Student: The target is 6-carboxy-5,6,7,8-tetrahydropterin synthase from Streptococcus.

Target sequence: MFLAPKEIKEPAGESLAYCSRRVMVSKEFTFDSAHHLFNYDGKCKAVHGHTYRLKIAVSGWFDERGISVDFGDIKQIYKEHLEPHLDHRYLNESFPYMNTTAENMVYWIFEQVAKHLPKEREIRVEYVHLCETPSSYAEFRRECLLDD

Starting minibinder: MTLAEFIQKILKLMKEFFKENGLSYEEKNAYMSAFAYLMEKFEKTDDDYEAVIEEFAEFLKSQ

Modelled complex:
């Protein structure tokens, strides 16, 4: 016996079975930027560029659809609040008062995501991971907010 | 033009080049990693930002 694609049926009414645990989901992005760094050792670096890789990890309790955080919501935050400052941008212009080190950038990104993320169902950002090069990254984790 | 405007124009050319050629992460990273060398080369040879932009555009077309 075989199933035709049109014979697949959606469950009737009622709640669907789903996990009763907090689940983390993540989404990855890339962006290309140029910058120079203010030298803490008294040296200035010439303008240079990176292709950054960004991962945003978020968790929350499930809604009635079995979704903790919609990947589309994460994408919307990136498109509206991050990308205009980052992608194909001169970061010194986007951030005139901040040295655009990977450490400063990853913290700024974490703050922006936390600010714009829906708060229902205890939705929160767990970490942001920012690769400045293929072998070098900075990461900011929510636990670091609690570390005194 | 200002240095910031110059840099933005170079980034725009790179964006179009990356999109048109469907470059991988590694390929884009290689071009972005060479960014500083290109800027130093162009700055050392000529003060005319518009001429540097045109030369860079020709370089990208040769790829």

Tutor: Every structure and outcome here reflects a computed view of the interface rather than a laboratory measurement.

Student: What happens with Q8->K + K15->F + Q63->N?

Tutor: This mutant is predicted to be severely damaging. In the binder's first helix, Q8 originally lies against target R89 and hydrogen-bonds to the backbone of Y90, while K15 rests on target H88. Binder Q63, in a loop, has no lasting contact. The mutant cannot be placed reliably, so no single edit can be blamed.

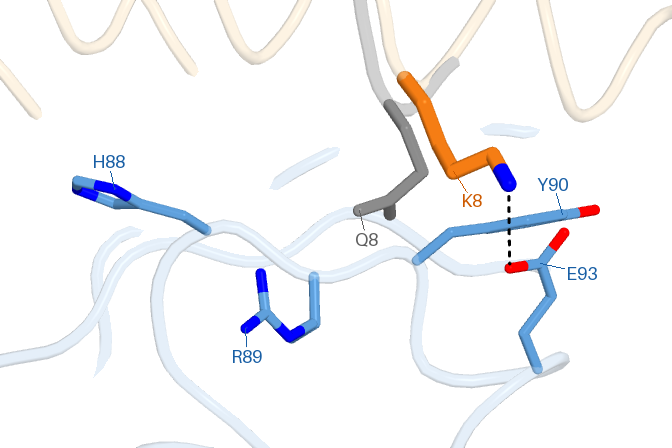
Q8->K near target H88, R89, Y90 and E93, with the old side chain gray, the new one orange and target residues blue. Only one of the repeated predictions is pictured each time, with dashes for its possible hydrogen bonds; the text goes by what most predictions agree on, which may be fewer bonds.

Student: And K15->F alone?

Tutor: Severe damage is predicted again. Phenylalanine still meets target H88, and binder Q8 gains a hydrogen bond to target E93, but binder F35 loses target V47. A bulky ring may suit this polar spot less well than flexible lysine.

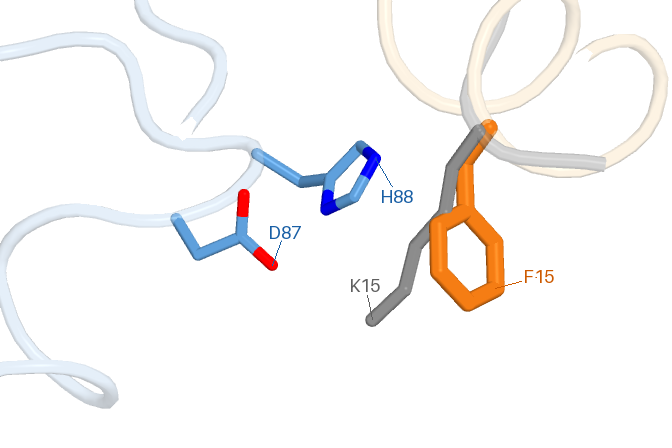
K15->F beside target D87 and H88.

Student: How about F35->W, in the second helix?

Tutor: It is predicted to be plainly damaging. Tryptophan keeps phenylalanine's contacts with target A34, V47 and H48 and adds G49, so the contacts don't explain the setback.

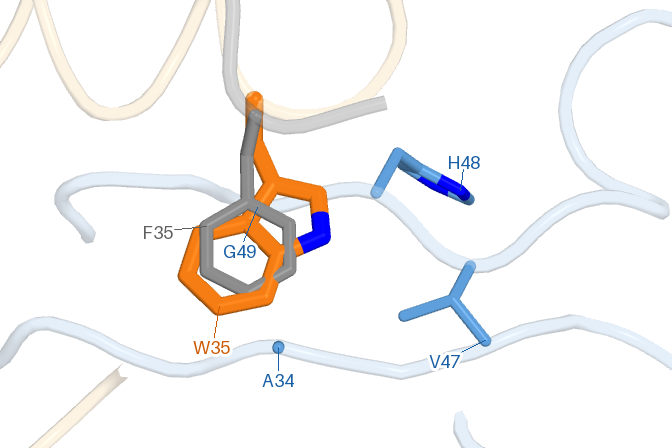
F35->W with target A34, V47, H48 and G49.

Student: What does M32->Y do?

Tutor: The prediction is heavy damage. Binder M32, in the second helix, lies across the target's D32, S33, G49 and H50. With tyrosine, no dependable complex emerges. A rigid ring probably cannot follow that strand surface as methionine does.

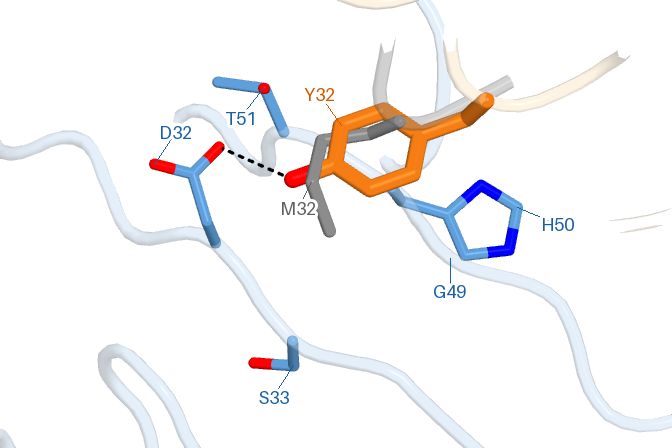
M32->Y with target D32, S33, G49, H50 and T51.

Student: What about A4->I + K15->L + A36->F?

Tutor: That combination is predicted to be very damaging. Binder A4, early in the first helix, touches target Y90, and binder A36, in the second, grazes target V47 and H48. All the replacements are sizeable and hydrophobic, but with no trustworthy arrangement their effects cannot be separated.

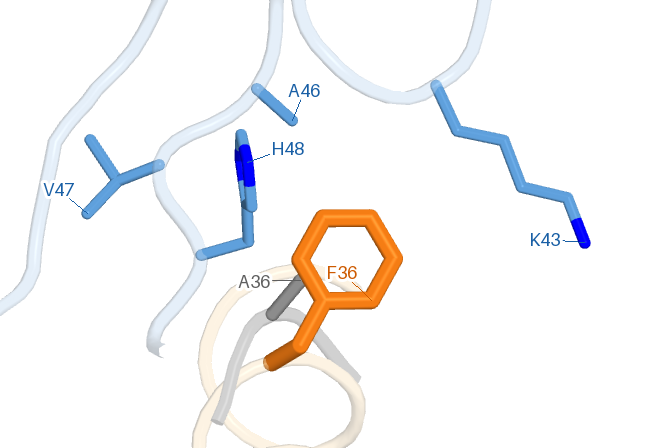
A36->F near target K43, A46, V47 and H48.

Student: And K15->E + K28->R + A36->Y?

Tutor: These are predicted to be tolerated, with no real change, so the baseline stays. Glutamate hydrogen-bonds to target H88, and tyrosine reaches target K43, A46 and H48. In the second helix, arginine keeps lysine's contact with target T51 but lacks its salt bridge to target D32. Gains and losses may cancel.

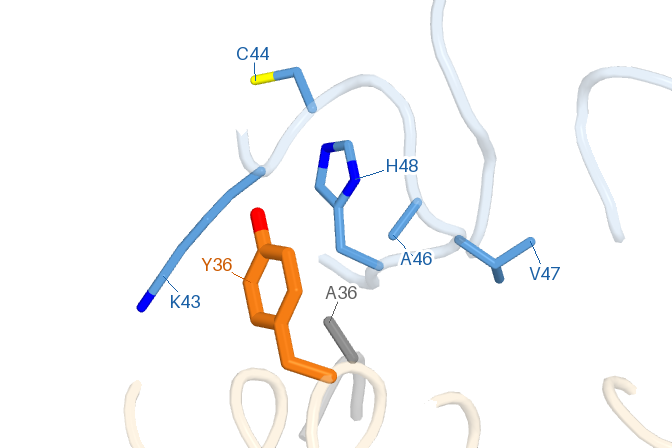
A36->Y with target K43, C44, A46, V47 and H48.

Student: How does L11->F + K15->M + M32->Q fare?

Tutor: It is predicted to be clearly damaging. Binder L11, in the first helix, sits against target A34, H88 and R89; phenylalanine trades R89 for target D32 and S33. The new methionine touches target D32 and H88, and glutamine hydrogen-bonds to target D32, T51 and the H50 backbone. However, binder N29 loses its backbone hydrogen bond to target T51, so the new bonds may displace an existing fit.

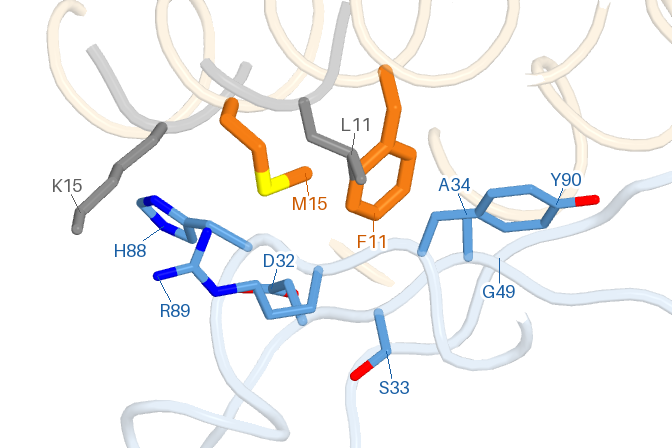
L11->F + K15->M with target D32, S33, A34, H88 and R89.

Student: What about K15->N?

Tutor: Plain damage is predicted. Asparagine adds a hydrogen bond to target H88, but the binder's second helix loses the K28 salt bridge to target D32, the N29 bond to target T51 and M32's contact with target S33. Polarity alone seems insufficient here; lysine's reach may also matter.

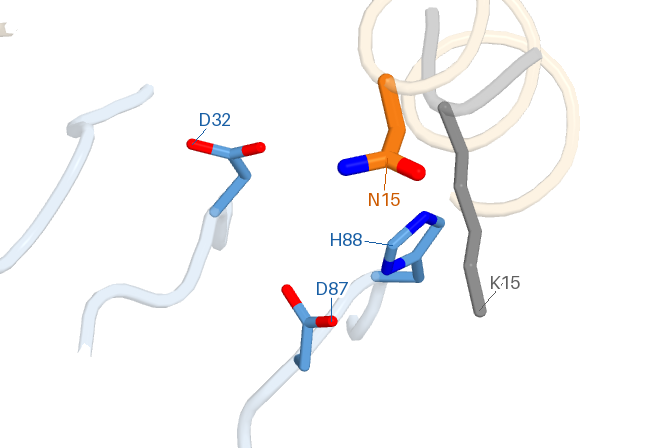
K15->N with target D32, D87 and H88.

Student: And I7->L + L11->S + A36->S?

Tutor: This mutant is predicted to be badly damaging, and its position on the target is unresolved. In the baseline, binder I7 in the first helix nestles against target V47 and Y90, beside binder L11. Shrinking leucine to serine plausibly removes useful hydrophobic surface, though the edits are not isolated.

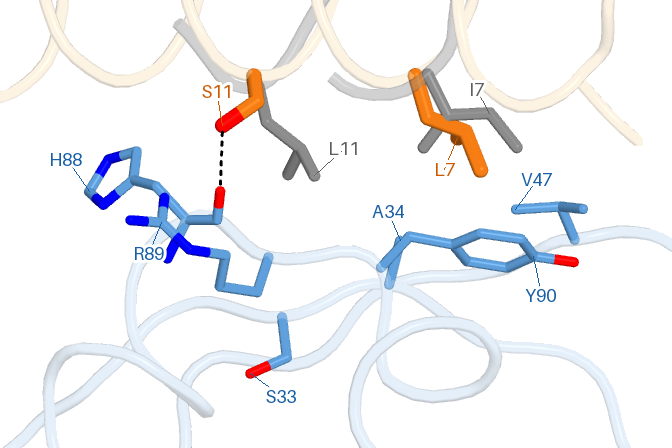
L11->S + I7->L near target A34, V47, H88, R89 and Y90.

Student: What happens with M32->H?

Tutor: It is predicted to be distinctly damaging. Like glutamine, histidine hydrogen-bonds to target D32, T51 and the H50 backbone. Meanwhile binder K28 loses its salt bridge, N29 its backbone bond and K15 its contact with target H88. A polar side chain here may compete for partners that its neighbours already use.

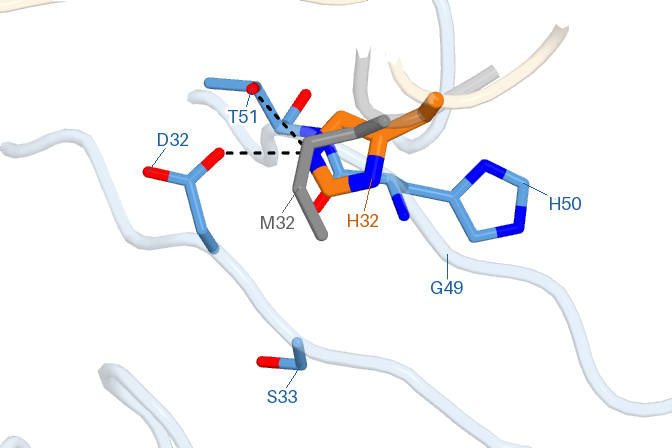
M32->H with target D32, S33, G49, H50 and T51.

Student: How about Q8->K + K28->R + F35->W?

Tutor: Together they are predicted to be clearly advantageous, and all enter the baseline. Binder K8 gives up glutamine's contacts with target R89 and Y90 for a salt bridge to E93. Binder R28 keeps the bridge to target D32 and hydrogen-bonds to T30, while binder W35 covers target A34, V47 and H48 as before. Tryptophan alone was damaging, so the charge pairs are a plausible source of the gain, but the edits may depend on one another.

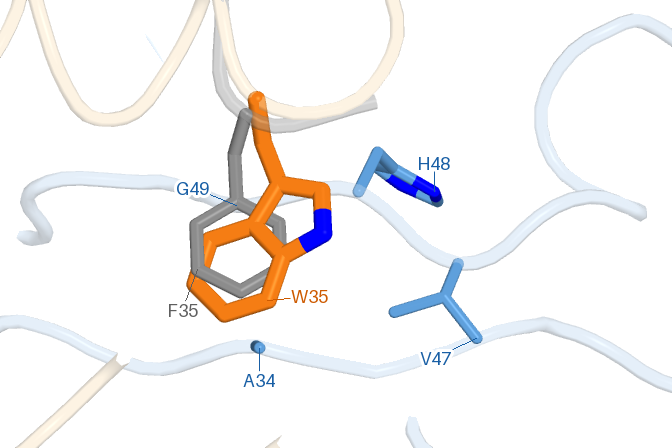
F35->W with target A34, V47, H48 and G49.

Student: From there, what does L11->Q + M32->L + S33->P do?

Tutor: It is predicted to be severely damaging, with no credible placement. The edits replace the hydrophobic L11 and the M32 that, in this baseline, also shares a backbone hydrogen bond with target G49. Binder S33 only brushes that glycine, but proline could distort the second helix. Any of these might be responsible.

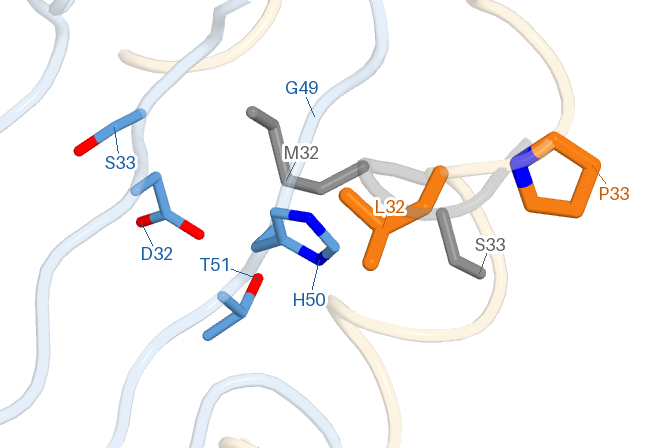
M32->L + S33->P near target D32, S33, G49, H50 and T51.

Student: And F18->Y, in the first helix?

Tutor: The predicted damage is large. The ring still rests on target D32, but binder N29 loses its hold on target T51, and binder K8 fits less closely against target E93. The added hydroxyl may shift the binder, though the local contacts don't show how.

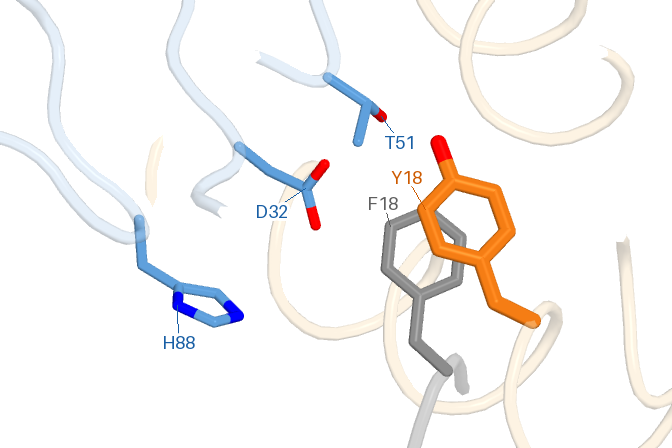
F18->Y with target D32, T51 and H88.

Student: What about R28->L + M32->K + A36->P?

Tutor: This is predicted to be very damaging, and no reliable complex forms in the model. Leucine cannot reproduce arginine's bonds to target T30 and D32, lysine puts a charge where methionine lay, and proline threatens the second helix. Their shares of the damage are unknown.

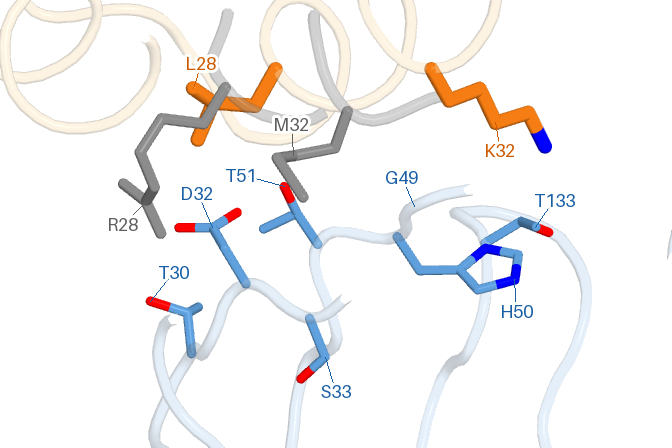
M32->K + R28->L near target T30, D32, G49, H50 and T51.

Student: How does F18->N fare?

Tutor: Heavy damage is predicted. Asparagine no longer keeps in touch with target D32, binder K8 loses its bridge to target E93, and binder L11 leaves target A34. Taken with tyrosine, this suggests the position needs bulk without a polar tip.

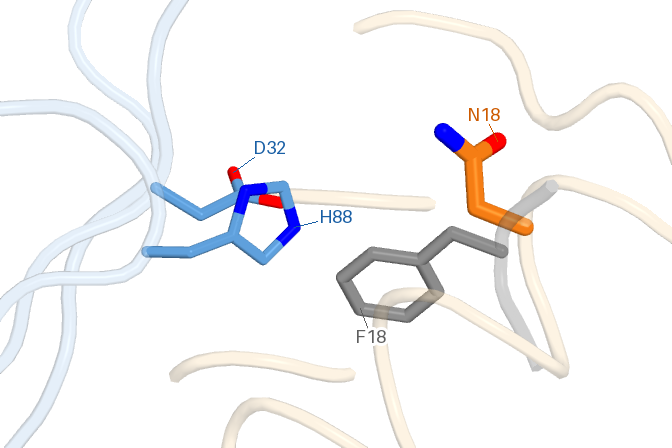
F18->N near target D32 and H88.

Student: And A36->S alone?

Tutor: It is predicted to be plainly advantageous, and it joins the baseline. Alanine only grazes target V47, whereas serine hydrogen-bonds to its backbone, and binder L11 also gains target Y90. A small hydroxyl seems to reach a free backbone partner without crowding. The earlier mutant containing this serine probably suffered from its other edits.

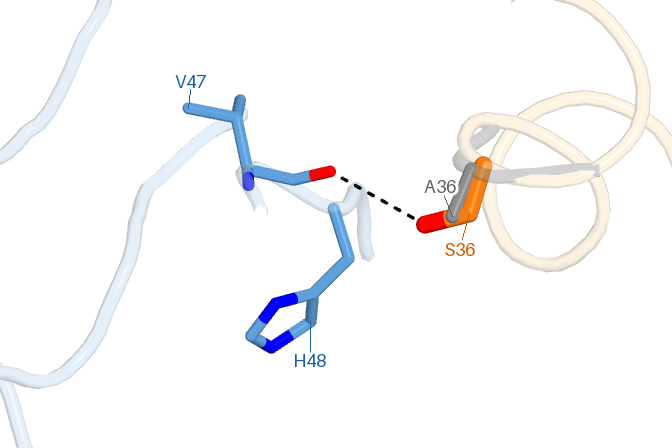
A36->S with target V47 and H48.

Student: What does Y25->L do?

Tutor: The edit is predicted to be severely damaging. Binder Y25, in the second helix, spans target T30, T51 and R53, and leucine loses R53. Binder R28 and S36 also lose their backbone-mediated bonds to target T51 and V47. The broad ring may steady the whole helix against the strands.

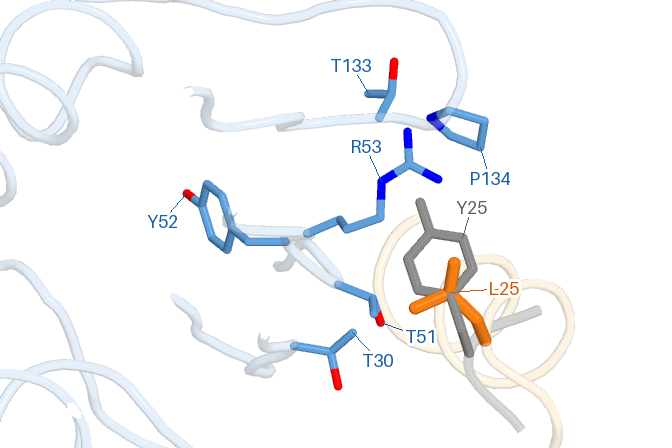
Y25->L with target T30, T51, R53 and P134.

Student: And I7->V + M14->I + K15->F?

Tutor: Major damage is predicted. Valine keeps target V47 and Y90, isoleucine drops methionine's faint first-helix contact with target H88, and phenylalanine touches target D32 and H88. Binder L11 loses target H88, and S36 loses its hydrogen bond. K15->F is a suspect, having been damaging alone on the starting design.

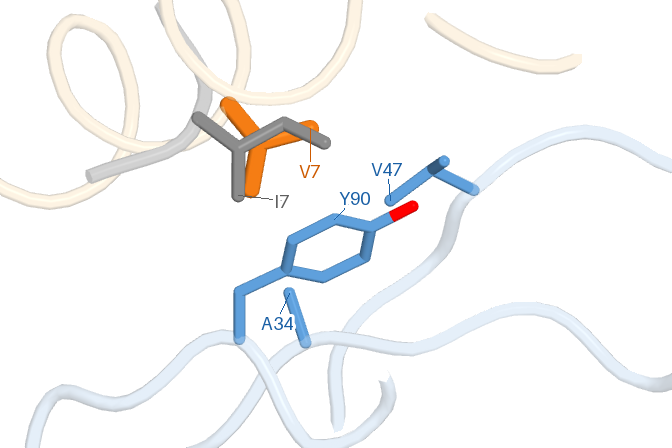
I7->V with target A34, V47 and Y90.

Student: Which design comes out best overall?

Tutor: The one carrying Q8->K + K28->R + F35->W + A36->S. It is predicted to be far better than the start, with a confidently modelled interface.

Final sequence: MTLAEFIKKILKLMKEFFKENGLSYEERNAYMSAWSYLMEKFEKTDDDYEAVIEEFAEFLKSQ

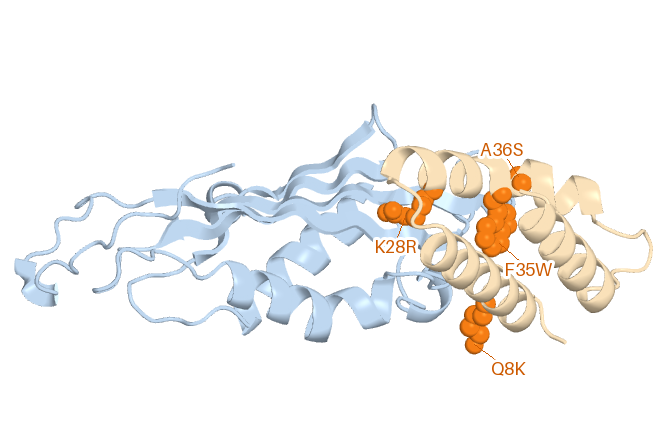
The final complex, with the target pale blue, the binder pale orange and the side chains that differ from the start as orange spheres.

Student: So what does this target want from a binder?

Tutor: The predictions favor a hydrophobic face edged with well-placed polar groups. On the first helix, that means binder A4, I7 and L11 against the target's A34, V47 and H88 to Y90, with lysine at binder 15 and phenylalanine at 18. On the second, they favor tyrosine at 25 over target T30, T51 and R53, N29 against target T51, flexible methionine at 32 and serine at 36 for the target's V47 backbone. Binder K8 and R28 pair with target E93 and D32, and W35 is favored only in their company.

They disfavor phenylalanine or asparagine at binder 15, polar replacements at 18, leucine at 25, and rings or polar groups at 32. Prolines in the second helix and polar residues at 11 look risky, though they appear only in combinations. Above all, the predictions favor new contacts that preserve the existing ones, since extra hydrogen bonds repeatedly accompany a poorer design when neighbouring bonds are lost.